A phenylalanine on a helix of the target sits amid a patch of nonpolar side chains, with a histidine close by. The target is a surface-adhesin protein E-like domain-containing protein from Cyanophyceae, and the design facing that patch is a 76-residue minibinder.

Target sequence: MQGLRDLRLRRLISTLGATTLFVGLLGGAGLSQDAWVRLLTDDDNEIWYVNPNSIQRNGPIRFFWVYRDASANRPILVERGRNAYGMTAYLSADCRSGAVRIRAAEFFDENSTLVTKLAPGDRGPAGNAFRGHPVAQAVARYVCDR

Starting binder: MKKKLFAEVEDEDGPIASYLQQDPDDPNTVRVLLFPSLNTVEVLEFKLSKEELEKKKATKEVEFKGKKLKVTIEKE

Structure prediction before any mutation:
């Protein structure tokens, strides 16, 4: 259901745009639908998007936003009986090693209602568990070439 | 001492990225979000006893997808 996935992304972008209110938007189309680039479809048939206008550099580190859209029949996670089908995440990539860290993430159901979130910042899940994985490699390669 | 909890998770191959959340409505319930990879997240739920909540460290062994995991829950 490609149209359903597109609707989830549209709702999520609209919500973030209203909340983020114009500082990020002055930098271009960062929160519009046209600003999200489809990066890959992974082995579980989930679609990963990156916002190239969100990429910030700090030496060898890139900080950026991604959106992950689940397959029609498989939630990203289930918590307290609620299914998440979308994830917006703030990531960092170390371009020396390719290591990726989740600095913040929000998980949404099919109606774009929040299921759960985390915001551990520098203590977020990262490191060797993510290195070598096709999604992490593709994400790091993309942002590190920018 | 503060009530901040965190989790460390490992299997036979070493540490697995994780994040602990406390249930806002039930102080005895914690959820550990497990990230074996960037595109994989699983939720493990634990009910902690009064003794475990009072200790500085509690260790649990669980089986997950055919693997034994060691979950250590600690106070900061």
């Amino acid at each position: 259901m490609q149209g359903l996935r597109d609707l989830r992304l549209r709702r999520l972008i609209s919500t973030l745009g209203a909340t983020t209110l114009f500082v990020g938007l002055l930098g271009g189309a960062g929160l519009s639908q046209d600003a999200w680039v489809r990066l890959l479809t992974d082995d579980d048939n989930e679609i990963w998007y990156v916002n190239p206008n969100s990429i910030q550099r700090n030496g060898p580190i890139r900080f950026f936003w991604v959106y992950r859209d689940a397959s029609a029949n498989r939630p990203i996670l289930v918590e307290r009986g609620r299914n998440a089908y979308g994830m917006t995440a703030y990531l960092s990539a170390d371009c020396r090693s390719g290591a990726v860290r989740i600095r913040a993430a929000e998980f949404f159901d099919e109606n774009s209602t929040l299921v759960t979130k985390l915001a551990p910042g520098d203590r977020g899940p990262a490191g060797n568990a993510f290195r070598g994985h096709p999604v992490a490699q593709a994400v790091a390669r993309y942002v590190c070439d920018r | 001492m503060k009530k901040k909890l965190f989790a460390e998770v490992e299997d036979e191959d070493g540490p697995i990225a994780s994040y602990l959340q406390q249930d806002p409505d039930d102080p005895n319930t914690v959820r550990v979000l497990l990230f074996p990879s960037l595109n994989t997240v699983e939720v493990l739920e634990f009910k902690l006893s009064k003794e475990e909540l009072e200790k500085k460290k509690a260790t649990k062994e669980v089986e997950f997808k055919g693997k034994k995991l060691k979950v250590t829950i600690e106070k900061e």

That phenylalanine is Phe130. A binder loop meets it with Phe35 and Leu38, while the binder's strands reach target Thr116, Leu118, Glu79 and Arg80. Every structure and binding outcome here is a prediction, with no affinity measurement behind it.

## Variant 1: positions 33 and 37

The binder takes phenylalanine in place of Leu33, a third-strand residue that grazes target Glu79 and Leu118, and asparagine in place of Ser37, a loop residue against target His133. The pair is predicted to be helpful and is carried forward. Phe33 settles on Leu118 and Asn37 stays with His133. The larger ring may fill a gap, though neither substitution is tested alone.

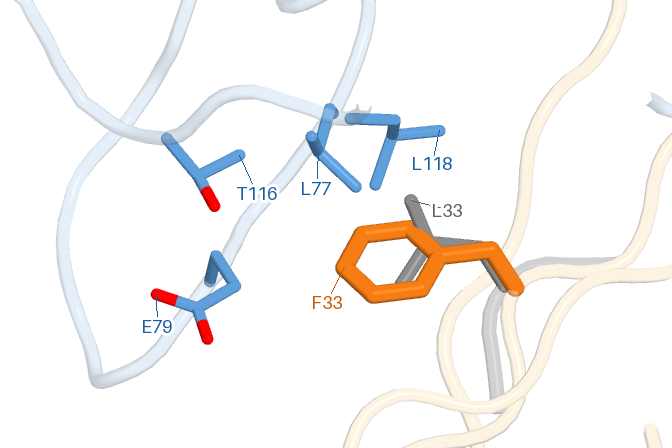
Phenylalanine (orange) in place of Leu33 (gray), with target Leu77, Glu79, Thr116 and Leu118 (blue). Here and below, any dashes link polar atoms that lie close in one sampled model; a bond that most other predictions lack is treated as absent in the text.

## Variant 2: positions 38 and 39

Next in the loop come isoleucine in place of Leu38 and serine in place of Asn39. Leu38 touches target Val100, Ile102, Phe130, Val135 and Ala136, while Asn39 hydrogen-bonds to target Asp42, Arg68 and His133. Predicted binding is improved, and both substitutions stay. Ile38 trades Val100 and Ile102 for His133, and Ser39 keeps the Arg68 and His133 bonds. The contacts alone do not explain the gain.

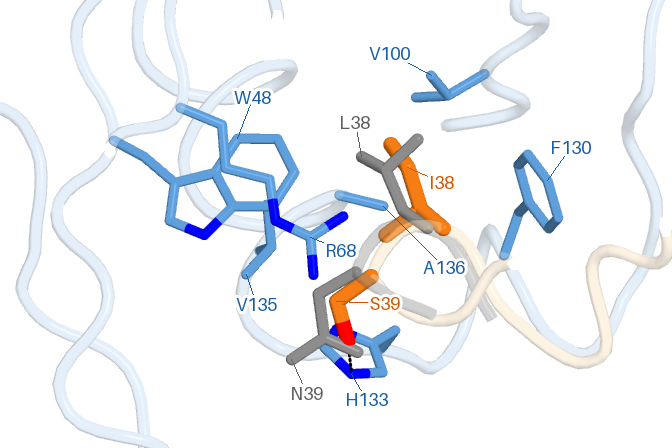
Isoleucine and serine in place of Leu38 and Asn39, near target Arg68, Phe130 and His133.

## Variant 3: positions 37 and 43

Glycine goes in place of Asn37, beside target His133, and alanine in place of Val43, which meets target Leu77 from the fourth strand. This scores far below the best design so far. Both new residues only skim the target. The trimming probably costs useful packing, and glycine may also loosen the loop.

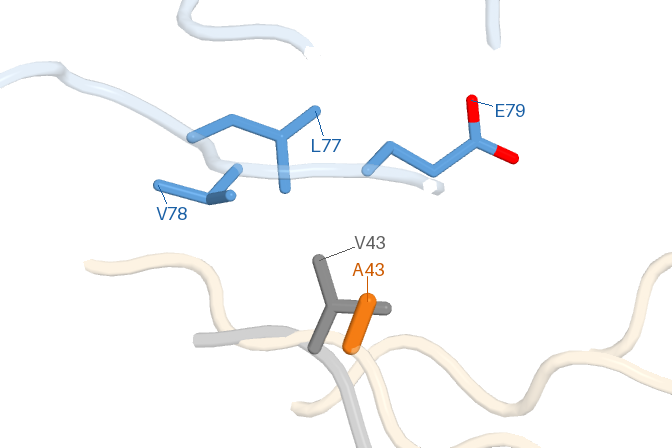
Alanine in place of Val43, with target Leu77, Val78 and Glu79.

## Variant 4: positions 33 and 35

Here valine stands in place of Phe33 and leucine in place of Phe35. The rings share target Leu118, with Phe33 also covering Leu77 and Thr116, and Phe35 covering Ile102, Pro125 and Phe130. The predicted effect is strongly negative, and no reliable complex emerges. Smaller aliphatic side chains may be unable to span this broad surface.

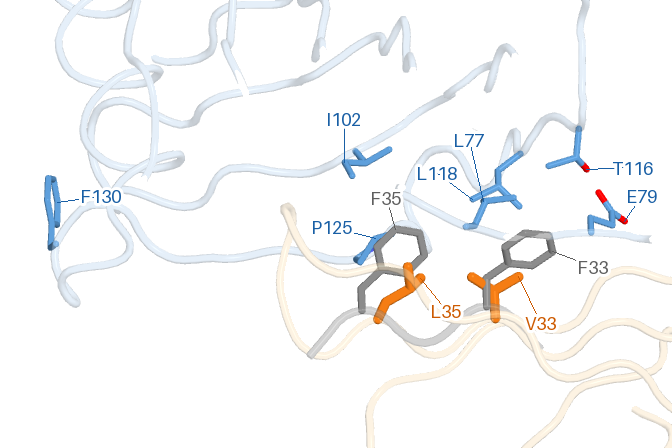
Valine and leucine in place of Phe33 and Phe35, near target Leu77, Ile102, Leu118 and Phe130.

## Variant 5: positions 19 and 36

This variant has serine in place of Tyr19, a second-strand residue lying over target Leu118 and Pro120, and valine in place of Pro36, a loop residue brushing target Ala129. It is predicted to bind worse. Ser19 bonds to the backbone of target Ala119 but leaves Pro120, and Val36 makes little contact. The new bond may be poor compensation for a ring.

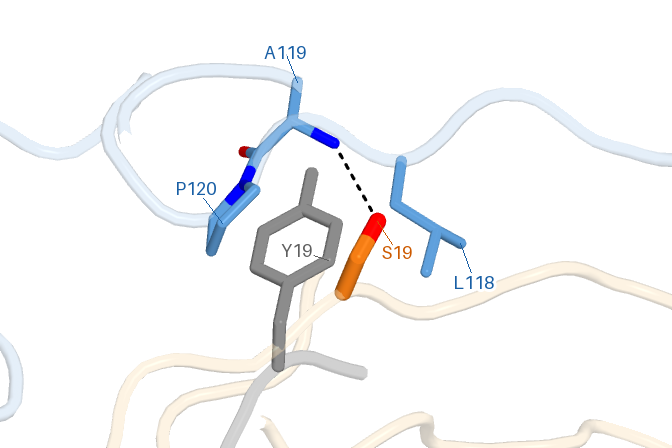
Serine in place of Tyr19, with target Leu118, Ala119 and Pro120.

## Variant 6: positions 19 and 21

Asparagine in place of Tyr19, over target Leu118 and Pro120, comes with methionine in place of Gln21, which touches Leu118 and bonds to the backbone of target Lys117. Predicted binding is reduced. Asn19 keeps the same neighbours, while Met21 retains only Leu118. The lost hydrogen bond and the smaller surface at 19 could both contribute.

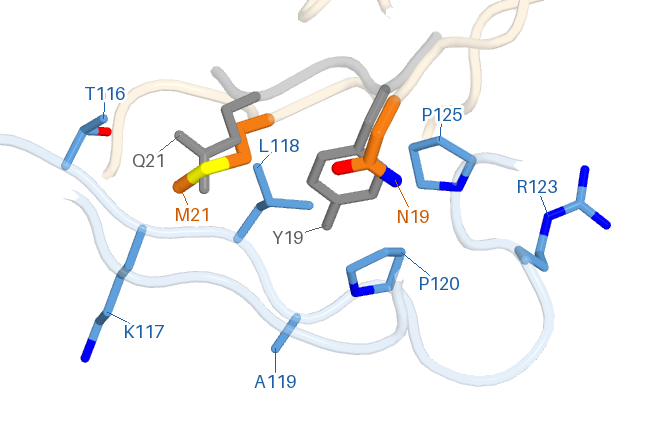
Asparagine and methionine in place of Tyr19 and Gln21, near target Lys117, Leu118 and Pro120.

## Variant 7: positions 21 and 38

Glutamate is tried in place of Gln21, the partner of target Lys117, with phenylalanine in place of Ile38, which sits among target Phe130, His133, Val135 and Ala136. Predicted binding is essentially unchanged, and neither is kept. Phe38 also reaches target Trp48, Leu91, Val100 and Ile102, but Glu21 loses the backbone bond. A gain and a loss may be cancelling.

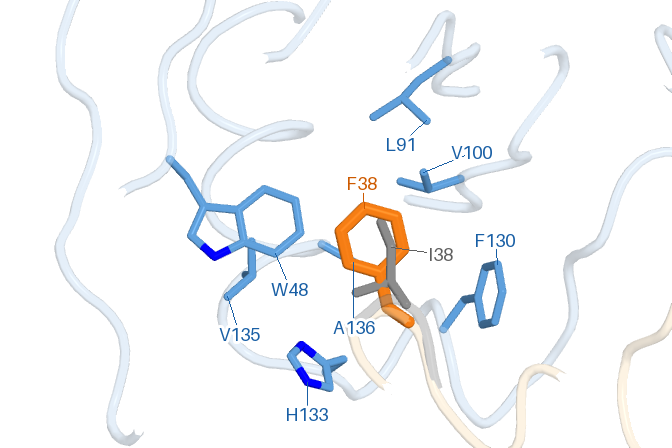
Phenylalanine in place of Ile38, with target Trp48, Leu91, Val100 and Phe130.

## Variant 8: positions 21 and 38 again

The same sites, facing target Lys117 and the Phe130 patch, receive lysine in place of Gln21 and leucine in place of Ile38. The pair is predicted to be harmless but no advance, so it is set aside. Lys21 adds a bond to target Thr116, and Leu38 exchanges target His133 for Val100 and Ile102. The patch seems to accept several hydrophobic shapes.

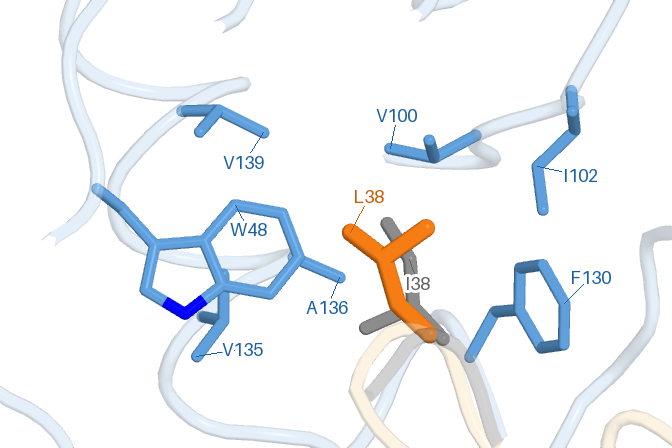
Leucine in place of Ile38, with target Val100, Ile102, Phe130 and Val135.

## Variant 9: positions 17 and 38

Tyrosine goes in place of Ala17, a loop residue on target Pro125, and lysine in place of Ile38, against the Phe130 patch. The variant scores far below the best design so far and cannot be placed confidently on the target. Burying a charge among nonpolar residues is a likely cause, although Tyr17 could also crowd the interface.

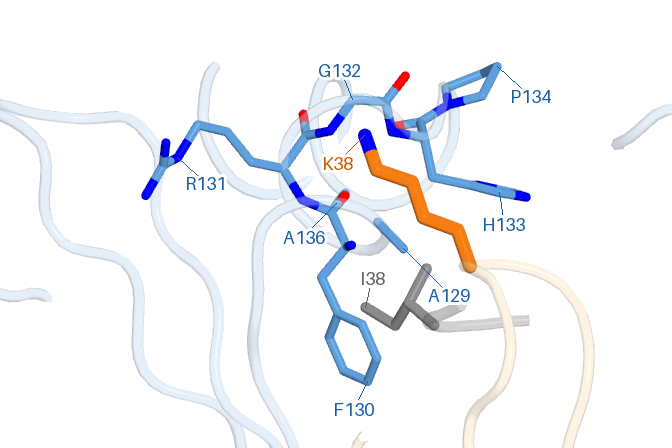
Lysine in place of Ile38, with the variant laid onto the earlier design's pose, near target Phe130, His133 and Ala136.

## Variant 10: positions 23 and 35

Lysine in place of Asp23, a loop residue just reaching target Arg80, accompanies glutamine in place of Phe35, the ring between target Leu118 and Phe130. Together they are predicted to be very harmful, leaving no dependable binding mode. Glutamine is probably too polar for this site, and Lys23 may repel Arg80.

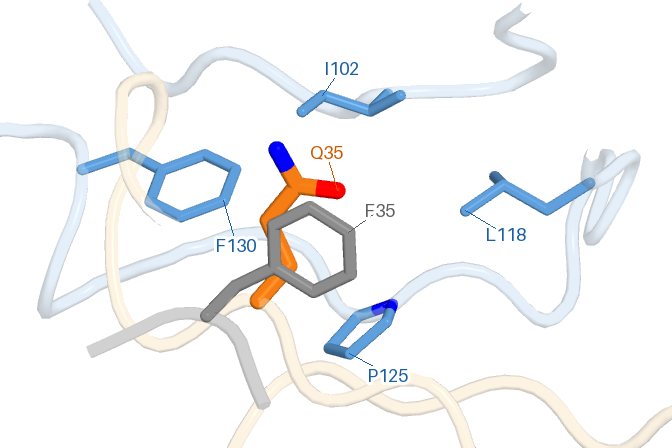
Glutamine in place of Phe35, with target Ile102, Leu118, Pro125 and Phe130.

## Variant 11: positions 36 and 37

The loop takes leucine in place of Pro36, which grazes target Ala129, and glycine in place of Asn37, which rests on target His133. Predicted binding is sharply reduced, with no convincing bound arrangement. Proline restricts a backbone and glycine frees it, so the loop may no longer hold Phe35 and Ile38 in position.

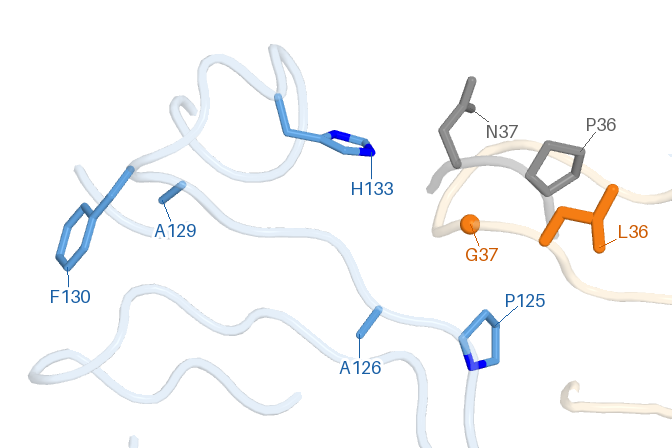
Leucine and glycine in place of Pro36 and Asn37, near target Ala129, Phe130 and His133.

## Variant 12: positions 35 and 41

Tyrosine appears in place of Phe35, against target Ile102 and Phe130, and arginine in place of Val41, a loop residue on target Ile76 and Leu77. The design is predicted to bind far worse, and its placement becomes uncertain. Each substitution brings a polar group to a nonpolar contact, so either could be responsible.

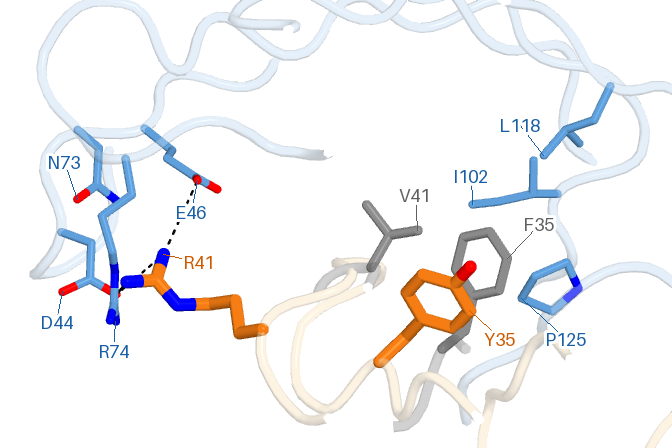
Tyrosine and arginine in place of Phe35 and Val41, with target Asp44, Glu46, Ile102 and Leu118.

## Variant 13: positions 23 and 37

This time glutamate is in place of Asp23, at the fringe of target Arg80, and leucine in place of Asn37, next to target His133. The predicted effect is large and negative. Glu23 forms a salt bridge with Arg80 and Leu37 finds target Phe130 and Arg68, but the binder shifts, losing strand contacts with target Glu79, Thr116 and Leu118. Local gains may come at the expense of the overall fit.

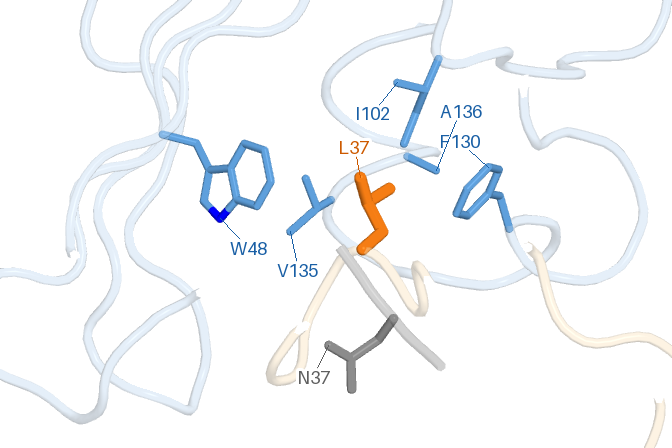
Leucine in place of Asn37, with the old binder laid onto the new pose, near target Trp48, Ile102 and Phe130.

## Variant 14: positions 21 and 23

Lysine returns in place of Gln21, which contacts target Lys117 and Leu118, now with tyrosine in place of Asp23, which hardly reaches target Arg80. This scores above the best design so far and replaces it. Lys21 bonds to target Thr116 and the Lys117 backbone. Tyr23 lies against target Glu79 and Arg80 and hydrogen-bonds to Glu79 and Thr116. Since Lys21 brings no net gain in variant 8, tyrosine may matter more, but it is never tested alone.

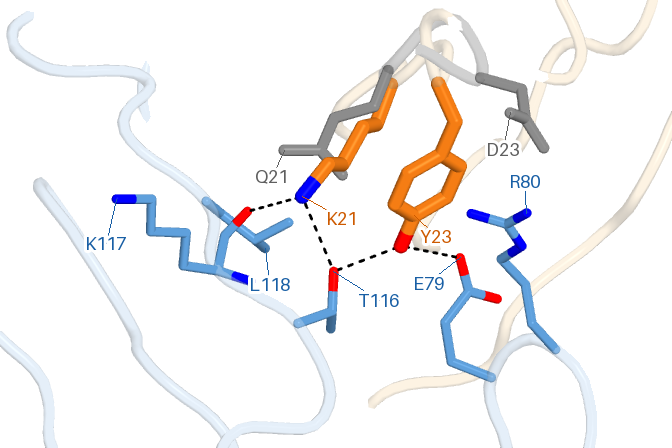
Lysine and tyrosine in place of Gln21 and Asp23, near target Glu79, Arg80, Thr116 and Lys117.

## Variant 15: positions 6 and 36

Threonine goes in place of Phe6, which leans on target Arg123 from the first strand, and aspartate in place of Pro36, near target Ala129. Predicted binding is greatly reduced. Neither newcomer holds a lasting contact, and binder Phe35 and Ile38 both lose target Phe130. That suggests a disturbed loop on top of the missing Arg123 contact.

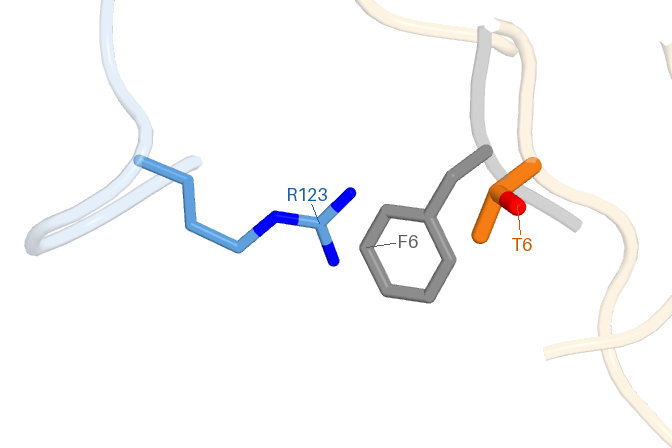
Threonine in place of Phe6, with target Arg123.

## Variant 16: positions 23 and 25

Tryptophan in place of Tyr23, which bonds to target Glu79 and Thr116, is paired with glutamate in place of Asp25, a loop residue salt-bridged to target Arg80. The variant is predicted to bind much worse. Glu25 keeps the bridge and Trp23 still covers Glu79 and Arg80, but the tyrosine's hydrogen bonds disappear. Their loss is a plausible cause, though the longer Glu25 may share the blame.

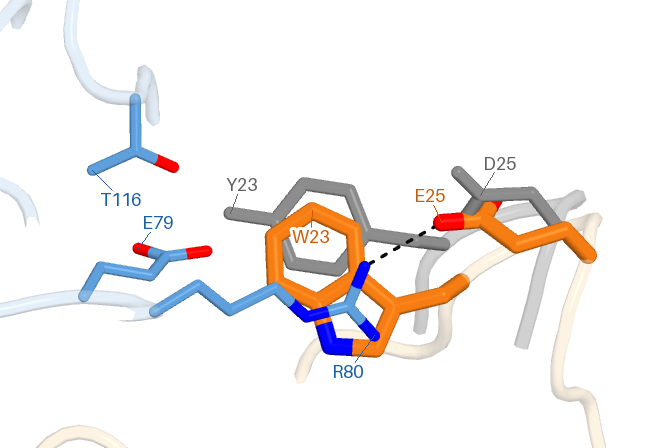
Tryptophan and glutamate in place of Tyr23 and Asp25, near target Glu79, Arg80 and Thr116.

## Variant 17: positions 19 and 36

Lysine stands in place of Tyr19, which spans target Leu118 to Pro120, and tyrosine in place of Pro36, by target Ala129. The result scores far below the best design so far. Lys19 keeps Pro120 and gains target Pro125 and a bond to the Arg123 backbone, but leaves Leu118 and Ala119. Tyr36 adds no contact. Lost ring packing, a looser loop or both may explain the drop.

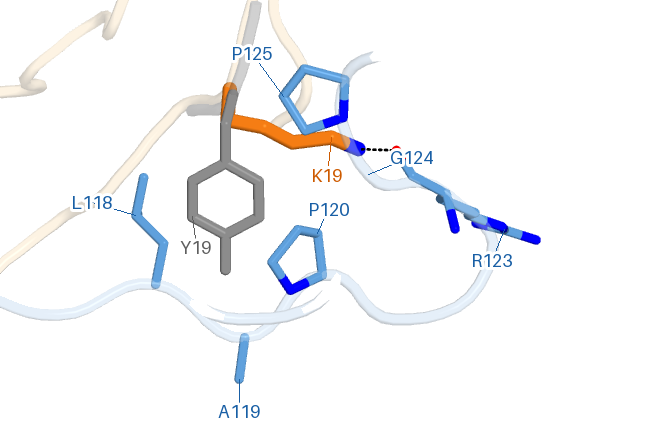
Lysine in place of Tyr19, with target Leu118, Pro120, Arg123 and Pro125.

## Variant 18: positions 21 and 31

Asparagine comes in place of Lys21, bonded to target Thr116 and Lys117, and glutamine in place of Arg31, a third-strand residue salt-bridged to target Glu79. The predicted effect is negative. Asn21 keeps only the Lys117 bond, Gln31 bonds to Glu79 and Thr116, and binder Tyr23 loses its Thr116 bond. Neutral amides may not make up for the charge pairing.

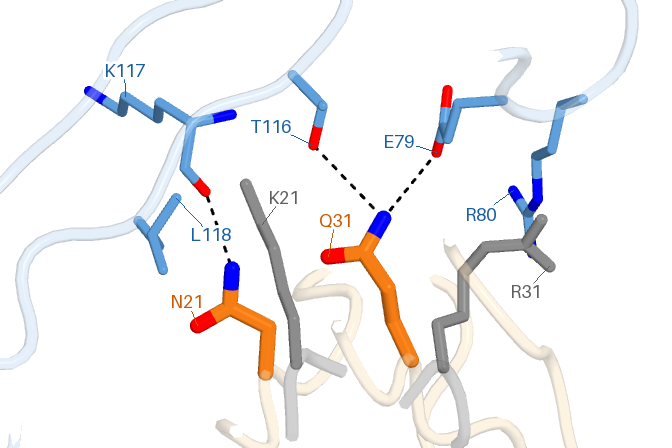
Asparagine and glutamine in place of Lys21 and Arg31, near target Glu79, Thr116 and Lys117.

## Variant 19: positions 36 and 43

Glutamine goes in place of Pro36, lightly touching target Ala129, and alanine in place of Val43, now only skimming target Leu77 to Glu79. The pair is predicted to be strongly harmful. Gln36 stays marginal and Ala43 loses touch, while binder Tyr23 and Phe33 give up interactions with target Thr116. The original residues may support the binder's shape more than their sparse contacts suggest.

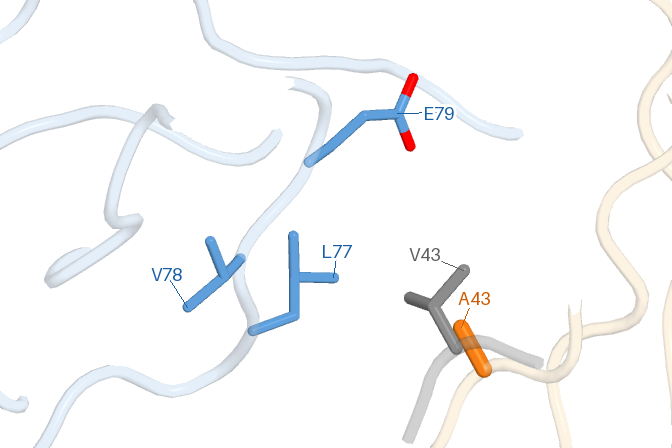
Alanine in place of Val43, beside target Leu77, Val78 and Glu79.

## What the predictions favor

The best design overall is variant 14, which carries Lys21, Tyr23, Phe33, Asn37, Ile38 and Ser39. It is predicted to bind far better than the start, through a confidently modelled interface.

Final binder: MKKKLFAEVEDEDGPIASYLKQYPDDPNTVRVFLFPNISTVEVLEFKLSKEELEKKKATKEVEFKGKKLKVTIEKE

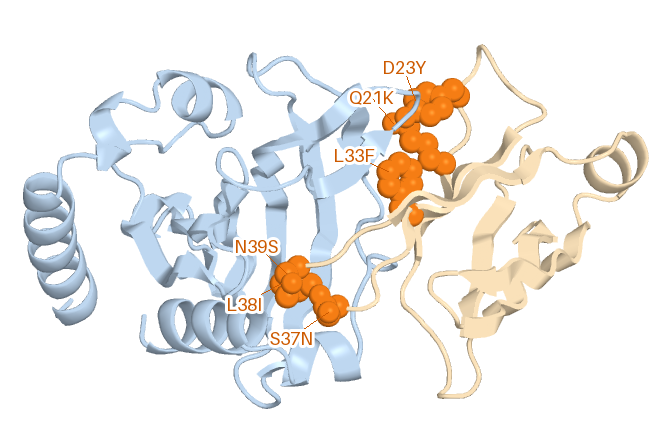
The final complex, with the target pale blue, the binder pale orange and side chains that differ from the start as orange spheres.

Because substitutions come in pairs, preferences at single positions are inferences. The predictions favor a hydrophobic centre: binder Phe33 and Phe35 across target Leu118 and its neighbours, Val41 on target Ile76 and Leu77, and isoleucine, leucine or perhaps phenylalanine at 38 against target Phe130. On the flank they favor aromatic rings, with Tyr19 over target Pro120 and Phe6 against target Arg123.

Around target Glu79, Arg80, Thr116 and Lys117, they favor a polar network, with hydrogen bonds from binder Lys21 and Tyr23 and salt bridges from Asp25 and Arg31.

The changes to avoid are polar or charged groups at binder positions 35, 38 and 41, smaller side chains in place of the rings, and the loss of Pro36, Asn37 or Val43. Those three touch little of the target, yet every variant that replaces one is predicted to bind worse.